The target is an antibiotic biosynthesis monooxygenase from Hyphomicrobiales.

Target sequence: MPKFANVVTIEVAPGRRDQVVALLAAHKARLKSEPGTLQFEVLLPKDDDTKVLSFEMYRDAAAFEVHLNGASLAQLREETAGMVMKLHGVHCAVVD

Starting nanobody, numbered sequentially along the chain: QVQLVESGGGLVQAGGSLRLACIASGRTFSLNVMAWFRQAPGKEREFVAAINDSGGRTYYGESVKGRFTISRDNAKNTVYLQMNRLKPEDTAVYFCAASIWDDNLARYPNIYAFWGQGTQVTVSS

Every structure and every effect on binding here is a computed prediction, not a measurement.

Trial 1 takes the starting design as the template. Binder Leu105, in CDR3, packs against target Phe64, Leu68 and His91. With Leu105 to Met, would the binder be predicted to hold on more firmly?

Result: No, about as firmly, so the template stays. Met keeps only the Leu68 contact, suggesting that the other packing contributes little.

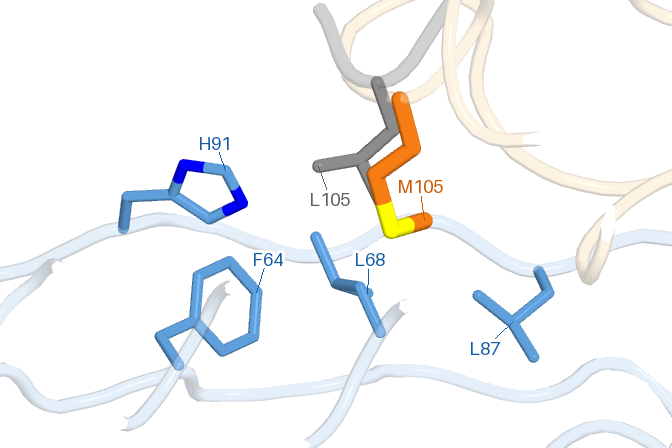
Leu105 to Met beside target Phe64, Leu68 and His91, with the old side chain gray, the new one orange and target residues blue. Dashes in these pictures mark polar contacts in a single prediction; the text follows the consensus of the predictions, so the two can differ.

Trial 2 swaps Asp102 to Glu, Asn104 to Val and Ala113 to Asp. Asp102 hydrogen-bonds to target His88 and the Gly89 backbone, Asn104 grazes Gly89 and His91, and Ala113 rests on Arg77. Is the variant predicted to be stronger or weaker?

Result: Weaker, with no reliable pose. The longer Glu may misplace the hydrogen bonds, but no swap can be singled out.

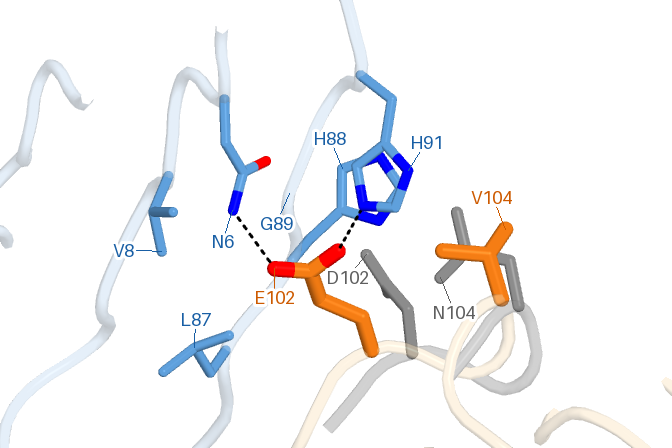
Asp102 to Glu and Asn104 to Val near target His88, Gly89 and His91.

Trial 3 swaps Asn32 to Leu in CDR1 and Ile111 to Glu in CDR3. Asn32 brushes target Lys86 and Leu87, and Ile111 brushes Arg77. Does this raise, lower or preserve predicted binding?

Result: It lowers it, and the placement becomes uncertain. Such light contacts do not explain the loss.

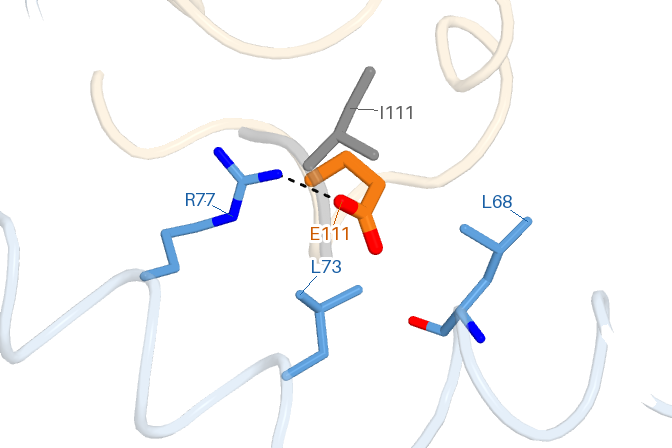
Ile111 to Glu near target Leu68, Leu73 and Arg77.

Trial 4 swaps Tyr108 to Arg. The tyrosine hydrogen-bonds to target Glu65 and packs against it and Leu68. Is the variant a stronger predicted binder?

Result: No, it is weaker and has no dependable pose. Arg could in principle pair with Glu65, but probably cannot replace the ring's packing.

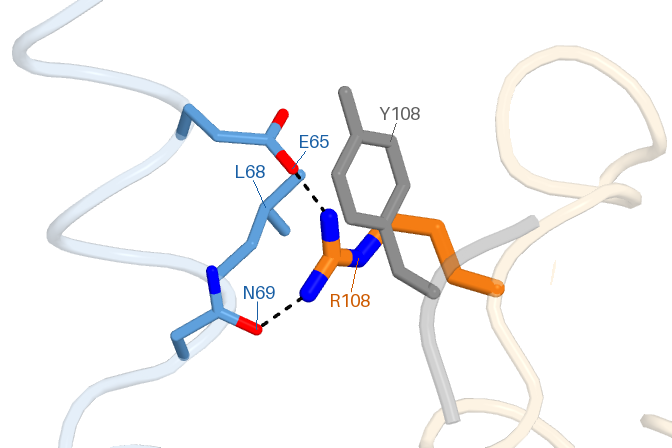
Tyr108 to Arg beside target Glu65, Leu68 and Asn69.

Trial 5 returns to binder Ile111, in light contact with target Arg77. Would Ile111 to Arg give a firmer predicted hold?

Result: No, a less firm one, without a trustworthy pose. Both charges have now appeared here in weaker variants, so the position may prefer a compact nonpolar residue.

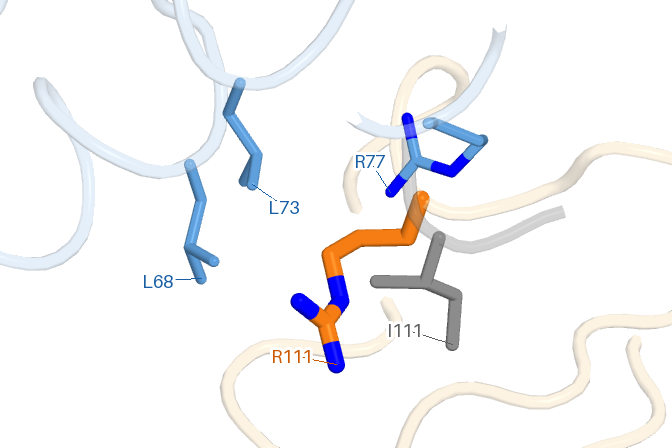
Ile111 to Arg near target Leu68, Leu73 and Arg77.

Trial 6 swaps Ser30 to Gln and Leu105 to Asn. Ser30 skims target Met85 and Lys86, while Leu105 lies against Phe64, Leu68 and His91. Is predicted binding stronger or weaker?

Result: Stronger, and this becomes the template. Gln30 only grazes the target, while Asn105 keeps the Phe64 and Leu68 packing and hydrogen-bonds to His91. Binder Asp102 and Asn104 gain bonds to the backbone of target Leu87 and Gly89, respectively, and Trp101 reaches Arg77. Better pairing with this strand may explain the pair's gain.

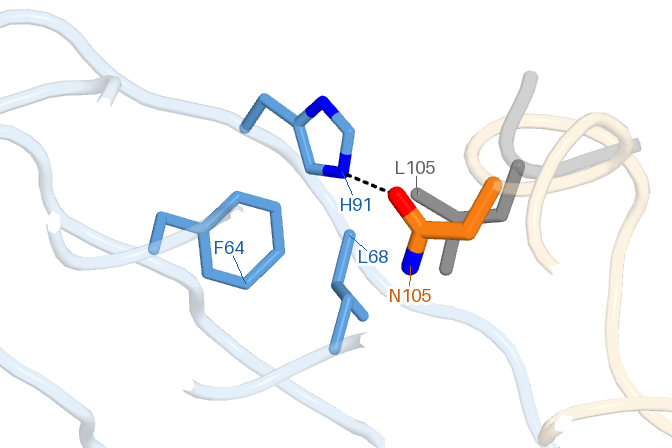
Leu105 to Asn beside target Phe64, Leu68 and His91.

Trial 7 swaps Phe29 to Met, Asp102 to Asn and Ile111 to Val. Phe29 now has no steady contact, Asp102 bonds to target Leu87, His88 and Gly89, and Ile111 grazes Arg77. Is predicted binding raised, lowered or preserved?

Result: Raised, and all three swaps carry forward. Asn102 loses the His88 hydrogen bond but keeps its packing there and both bonds to the target backbone, so a charge seems unnecessary. Met29 and Val111 touch only lightly, while binder Arg27 gains target Met85 and Trp101 leaves Arg77. The source of the gain is unclear.

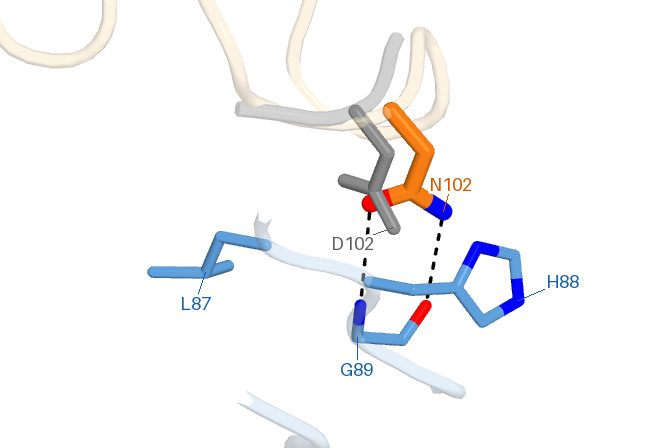
Asp102 to Asn beside target Leu87, His88 and Gly89.

Trial 8 swaps Asn104 to Ile. The asparagine hydrogen-bonds to target His91 and the Gly89 backbone. Does this make a stronger predicted binder?

Result: No, a much weaker one. The binder shifts, Ile104 merely brushes target Leu68 and Arg77, and Asn105 loses its contacts. Ile cannot make the side-chain hydrogen bonds that probably anchor the template's pose, and new bonds elsewhere apparently fail to compensate.

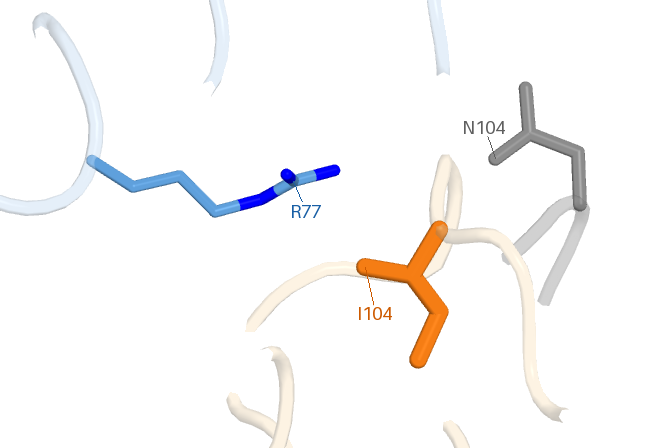
Asn104 to Ile near target Arg77, with the old binder laid onto the new pose.

Trial 9 concerns binder Ala113, which packs against target Arg77. Would Ala113 to Asp be expected to tighten the hold?

Result: No, it is about as firm, and the template stays. Asp113 forms a salt bridge with Arg77, but binder Tyr108 and Asn110 lose hydrogen bonds to target Glu65 and Gly70. The changes may cancel.

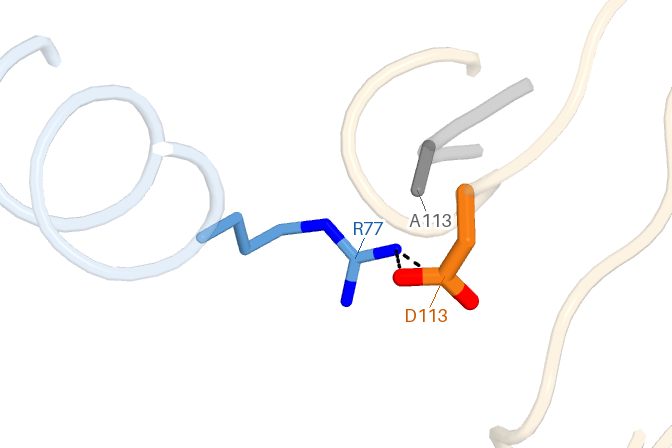
Ala113 to Asp beside target Arg77.

Trial 10 swaps Leu31 to Ile, at a CDR1 position with no steady target contact. Is the variant predicted to be stronger or weaker?

Result: Stronger, making it the template. Ile31 has no steady contact either, and binder Arg27 and Tyr108 each lose an interaction. The contacts do not explain this, though the branched side chain might favor a useful loop shape.

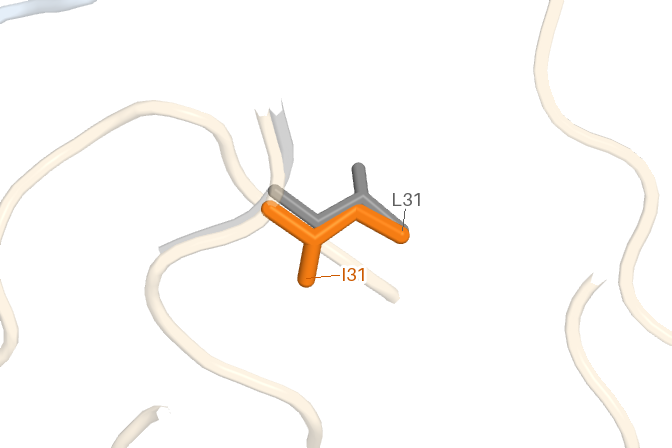
Leu31 to Ile, with no target residue close enough to draw.

Trial 11 swaps Tyr108 to Met, Asn110 to Glu and Tyr112 to Phe. Tyr108 packs on target Glu65 and Leu68, Asn110 bonds to the Leu68 and Gly70 backbone, and the backbones of Asn110 and Tyr112 bond to Arg77. Does predicted binding rise, fall or hold?

Result: It falls sharply, leaving no reliable pose. Together the swaps probably disrupt CDR3's fit against the target's helices.

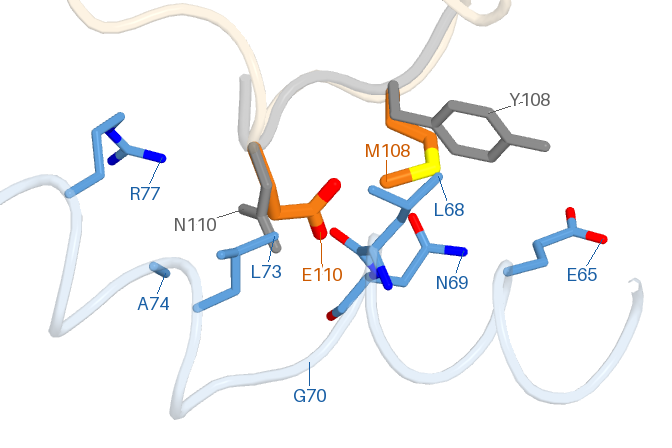
Asn110 to Glu and Tyr108 to Met near target Glu65, Leu68 and Arg77, laid onto the earlier design's pose.

Trial 12 swaps Asn102 to Asp, Asn104 to Asp and Asn105 to Leu. These asparagines bond along target Leu87, Gly89 and His91, and Asn105 also packs on Phe64 and Leu68. Is the variant a stronger predicted binder?

Result: No, it is far weaker, with its placement uncertain. Asp102 and Leu105 were tolerated in the starting design, so one suspect is the run of acids now spanning binder positions 102 to 104.

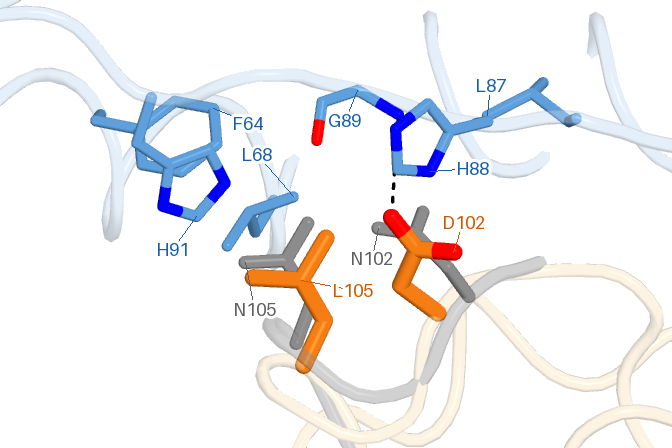
Asn102 to Asp and Asn105 to Leu near target Phe64, Leu68, His88 and His91.

Trial 13 combines Asn32 to Thr, Asn104 to Ile and Ala113 to Asp. Asn32 hydrogen-bonds to target Lys86, Asn104 bonds to Gly89 and His91, and Ala113 rests on Arg77. Would the predicted hold be firmer?

Result: Yes, and all three enter the template. The pose shifts, with Thr32 packing on Lys86, Asp113 forming a salt bridge to Arg77, and Ile104 grazing Leu68 and Arg77. Asn105 loses its old contacts, but binder Asp53, Ile100 and Trp101 gain target His88, Met85 and Leu76, respectively. Alone on an earlier template, Ile104 was predicted to hurt badly and Asp113 to change little, so their value seems to depend on context.

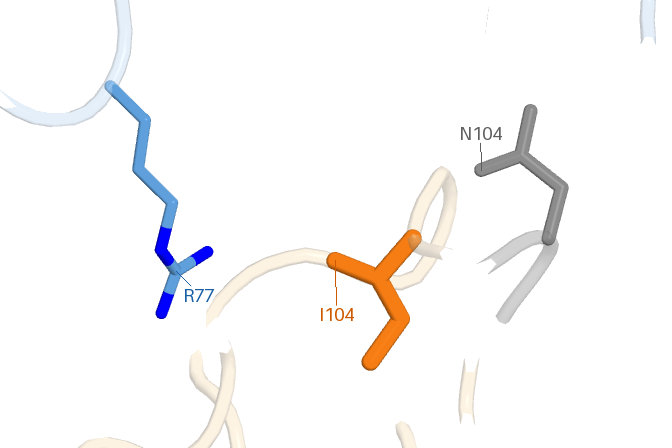
Asn104 to Ile near target Arg77, with the old binder laid onto the new pose.

Trial 14 swaps Asn102 to Gln, Asn110 to Trp and Val111 to Trp. Asn102 engages target Leu87, His88 and Gly89, Asn110 now just brushes Arg77, and Val111's backbone bonds to Arg77. Is predicted binding stronger or weaker?

Result: Much weaker. Gln102 trades the Gly89 bond for one to His88, while the tryptophans pack against Leu68, Asn69 and Leu73. The added contact may not repay the lost bond or the strain of extra bulk.

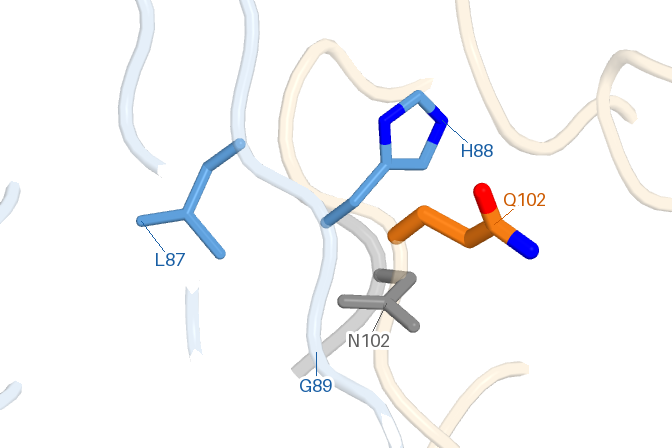
Asn102 to Gln beside target Leu87, His88 and Gly89.

Trial 15 swaps Ser99 to Asp and Tyr108 to Thr. They lightly touch target Arg77 and Asn69, respectively. Does this raise, lower or preserve predicted binding?

Result: It lowers it greatly, and no dependable pose emerges. The contacts offer little explanation, so either residue may be supporting CDR3's shape.

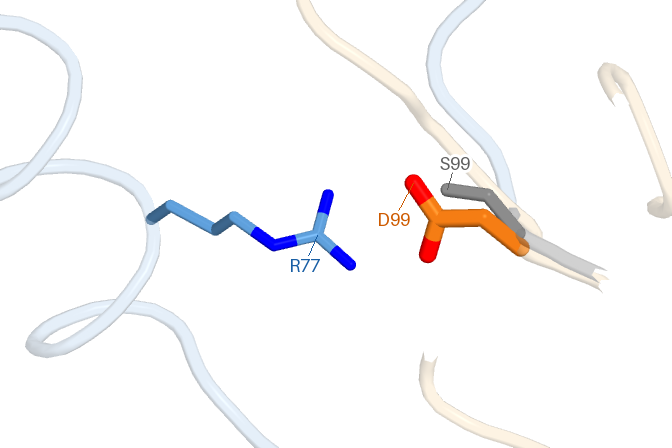
Ser99 to Asp near target Arg77, laid onto the earlier design's pose.

Trial 16 swaps Thr32 to Asp, where the threonine packs against target Lys86. Is this a stronger predicted binder?

Result: No, it is far weaker. Asp32 hydrogen-bonds to target His88 instead of pairing with the lysine. Binder Asp53 loses its own His88 bond, and Trp101 loses target Leu76. The two acids may compete for one partner.

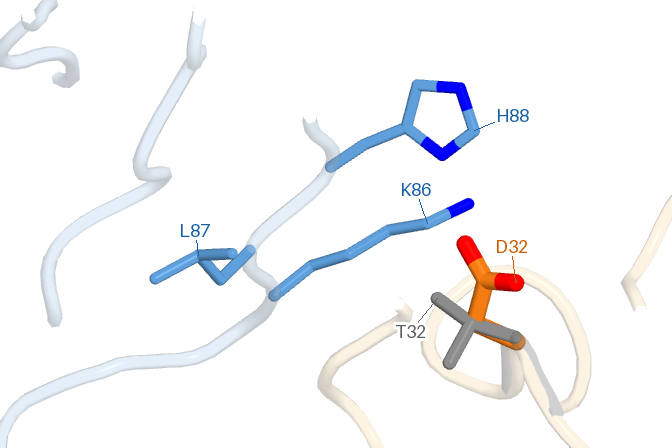
Thr32 to Asp beside target Lys86, Leu87 and His88.

Trial 17 swaps Thr32 to Ala, Ile100 to Val and Tyr112 to Phe. Thr32 packs on target Lys86, Ile100 packs on Met85 and pairs backbones with Leu87, and Tyr112 grazes Arg77. Would the predicted hold be firmer?

Result: No, less firm. Ala32 only skims Lys86 and Leu87, Val100 keeps the backbone bond but loses Met85, and Phe112 still grazes Arg77. The lost packing probably outweighs a new salt bridge from binder Asp53 to target Lys86.

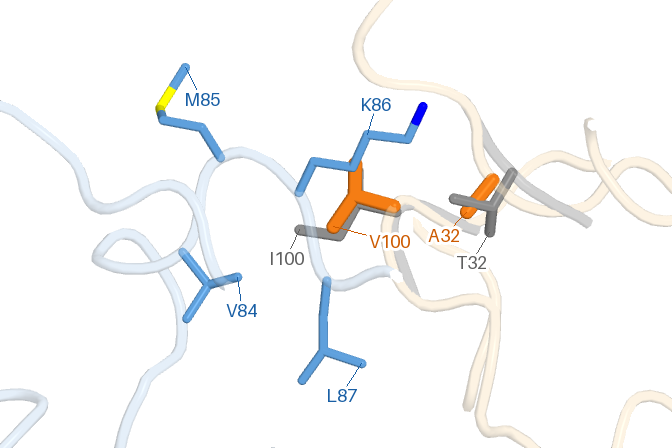
Ile100 to Val and Thr32 to Ala near target Met85, Lys86 and Leu87.

The best design is the template from trial 13, with a confidently modelled interface and far better predicted binding than the start. It carries Met29, Gln30, Ile31, Thr32, Asn102, Ile104, Asn105, Val111 and Asp113.

Final sequence: QVQLVESGGGLVQAGGSLRLACIASGRTMQITVMAWFRQAPGKEREFVAAINDSGGRTYYGESVKGRFTISRDNAKNTVYLQMNRLKPEDTAVYFCAASIWNDINARYPNVYDFWGQGTQVTVSS

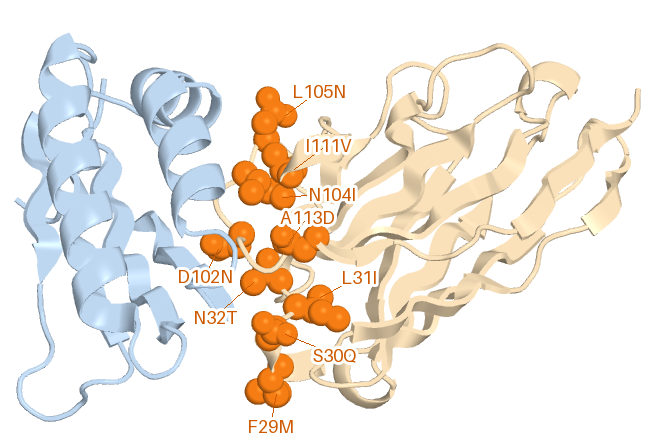
The final complex, with the target pale blue, the binder pale orange and the changed side chains as orange spheres.

The predictions favor a binder that follows the target strand from Met85 to His91. Binder Ile100 and Asn102 pair backbones with target Leu87, and the short amide at 102 suits His88 and Gly89. Ile100 and Gln30 cover target Met85, while Met29's backbone and a small, uncharged Thr32 engage Lys86. Polar side chains complete this edge, with binder Asp53 bonding to target His88, Arg57 to His91, and Asp103 to Asn6 and His91.

Alongside the strand, the large aromatic Trp101, never swapped, packs against target Leu73, Leu76, Arg77 and Leu87. Arg77 also takes a backbone bond from binder Val111 and a salt bridge from Asp113, while binder Asn105 bonds to target Asn69.

In the binder, the predictions disfavor Asp at 32 and Arg at 108 or 111. Evidence from combined swaps also cautions against lengthening 102, crowding 110 and 111, trimming 32 and 100, or clustering acids in CDR3. Ile104 is favored only with the other residues of the final design, since on its own it was predicted to be costly.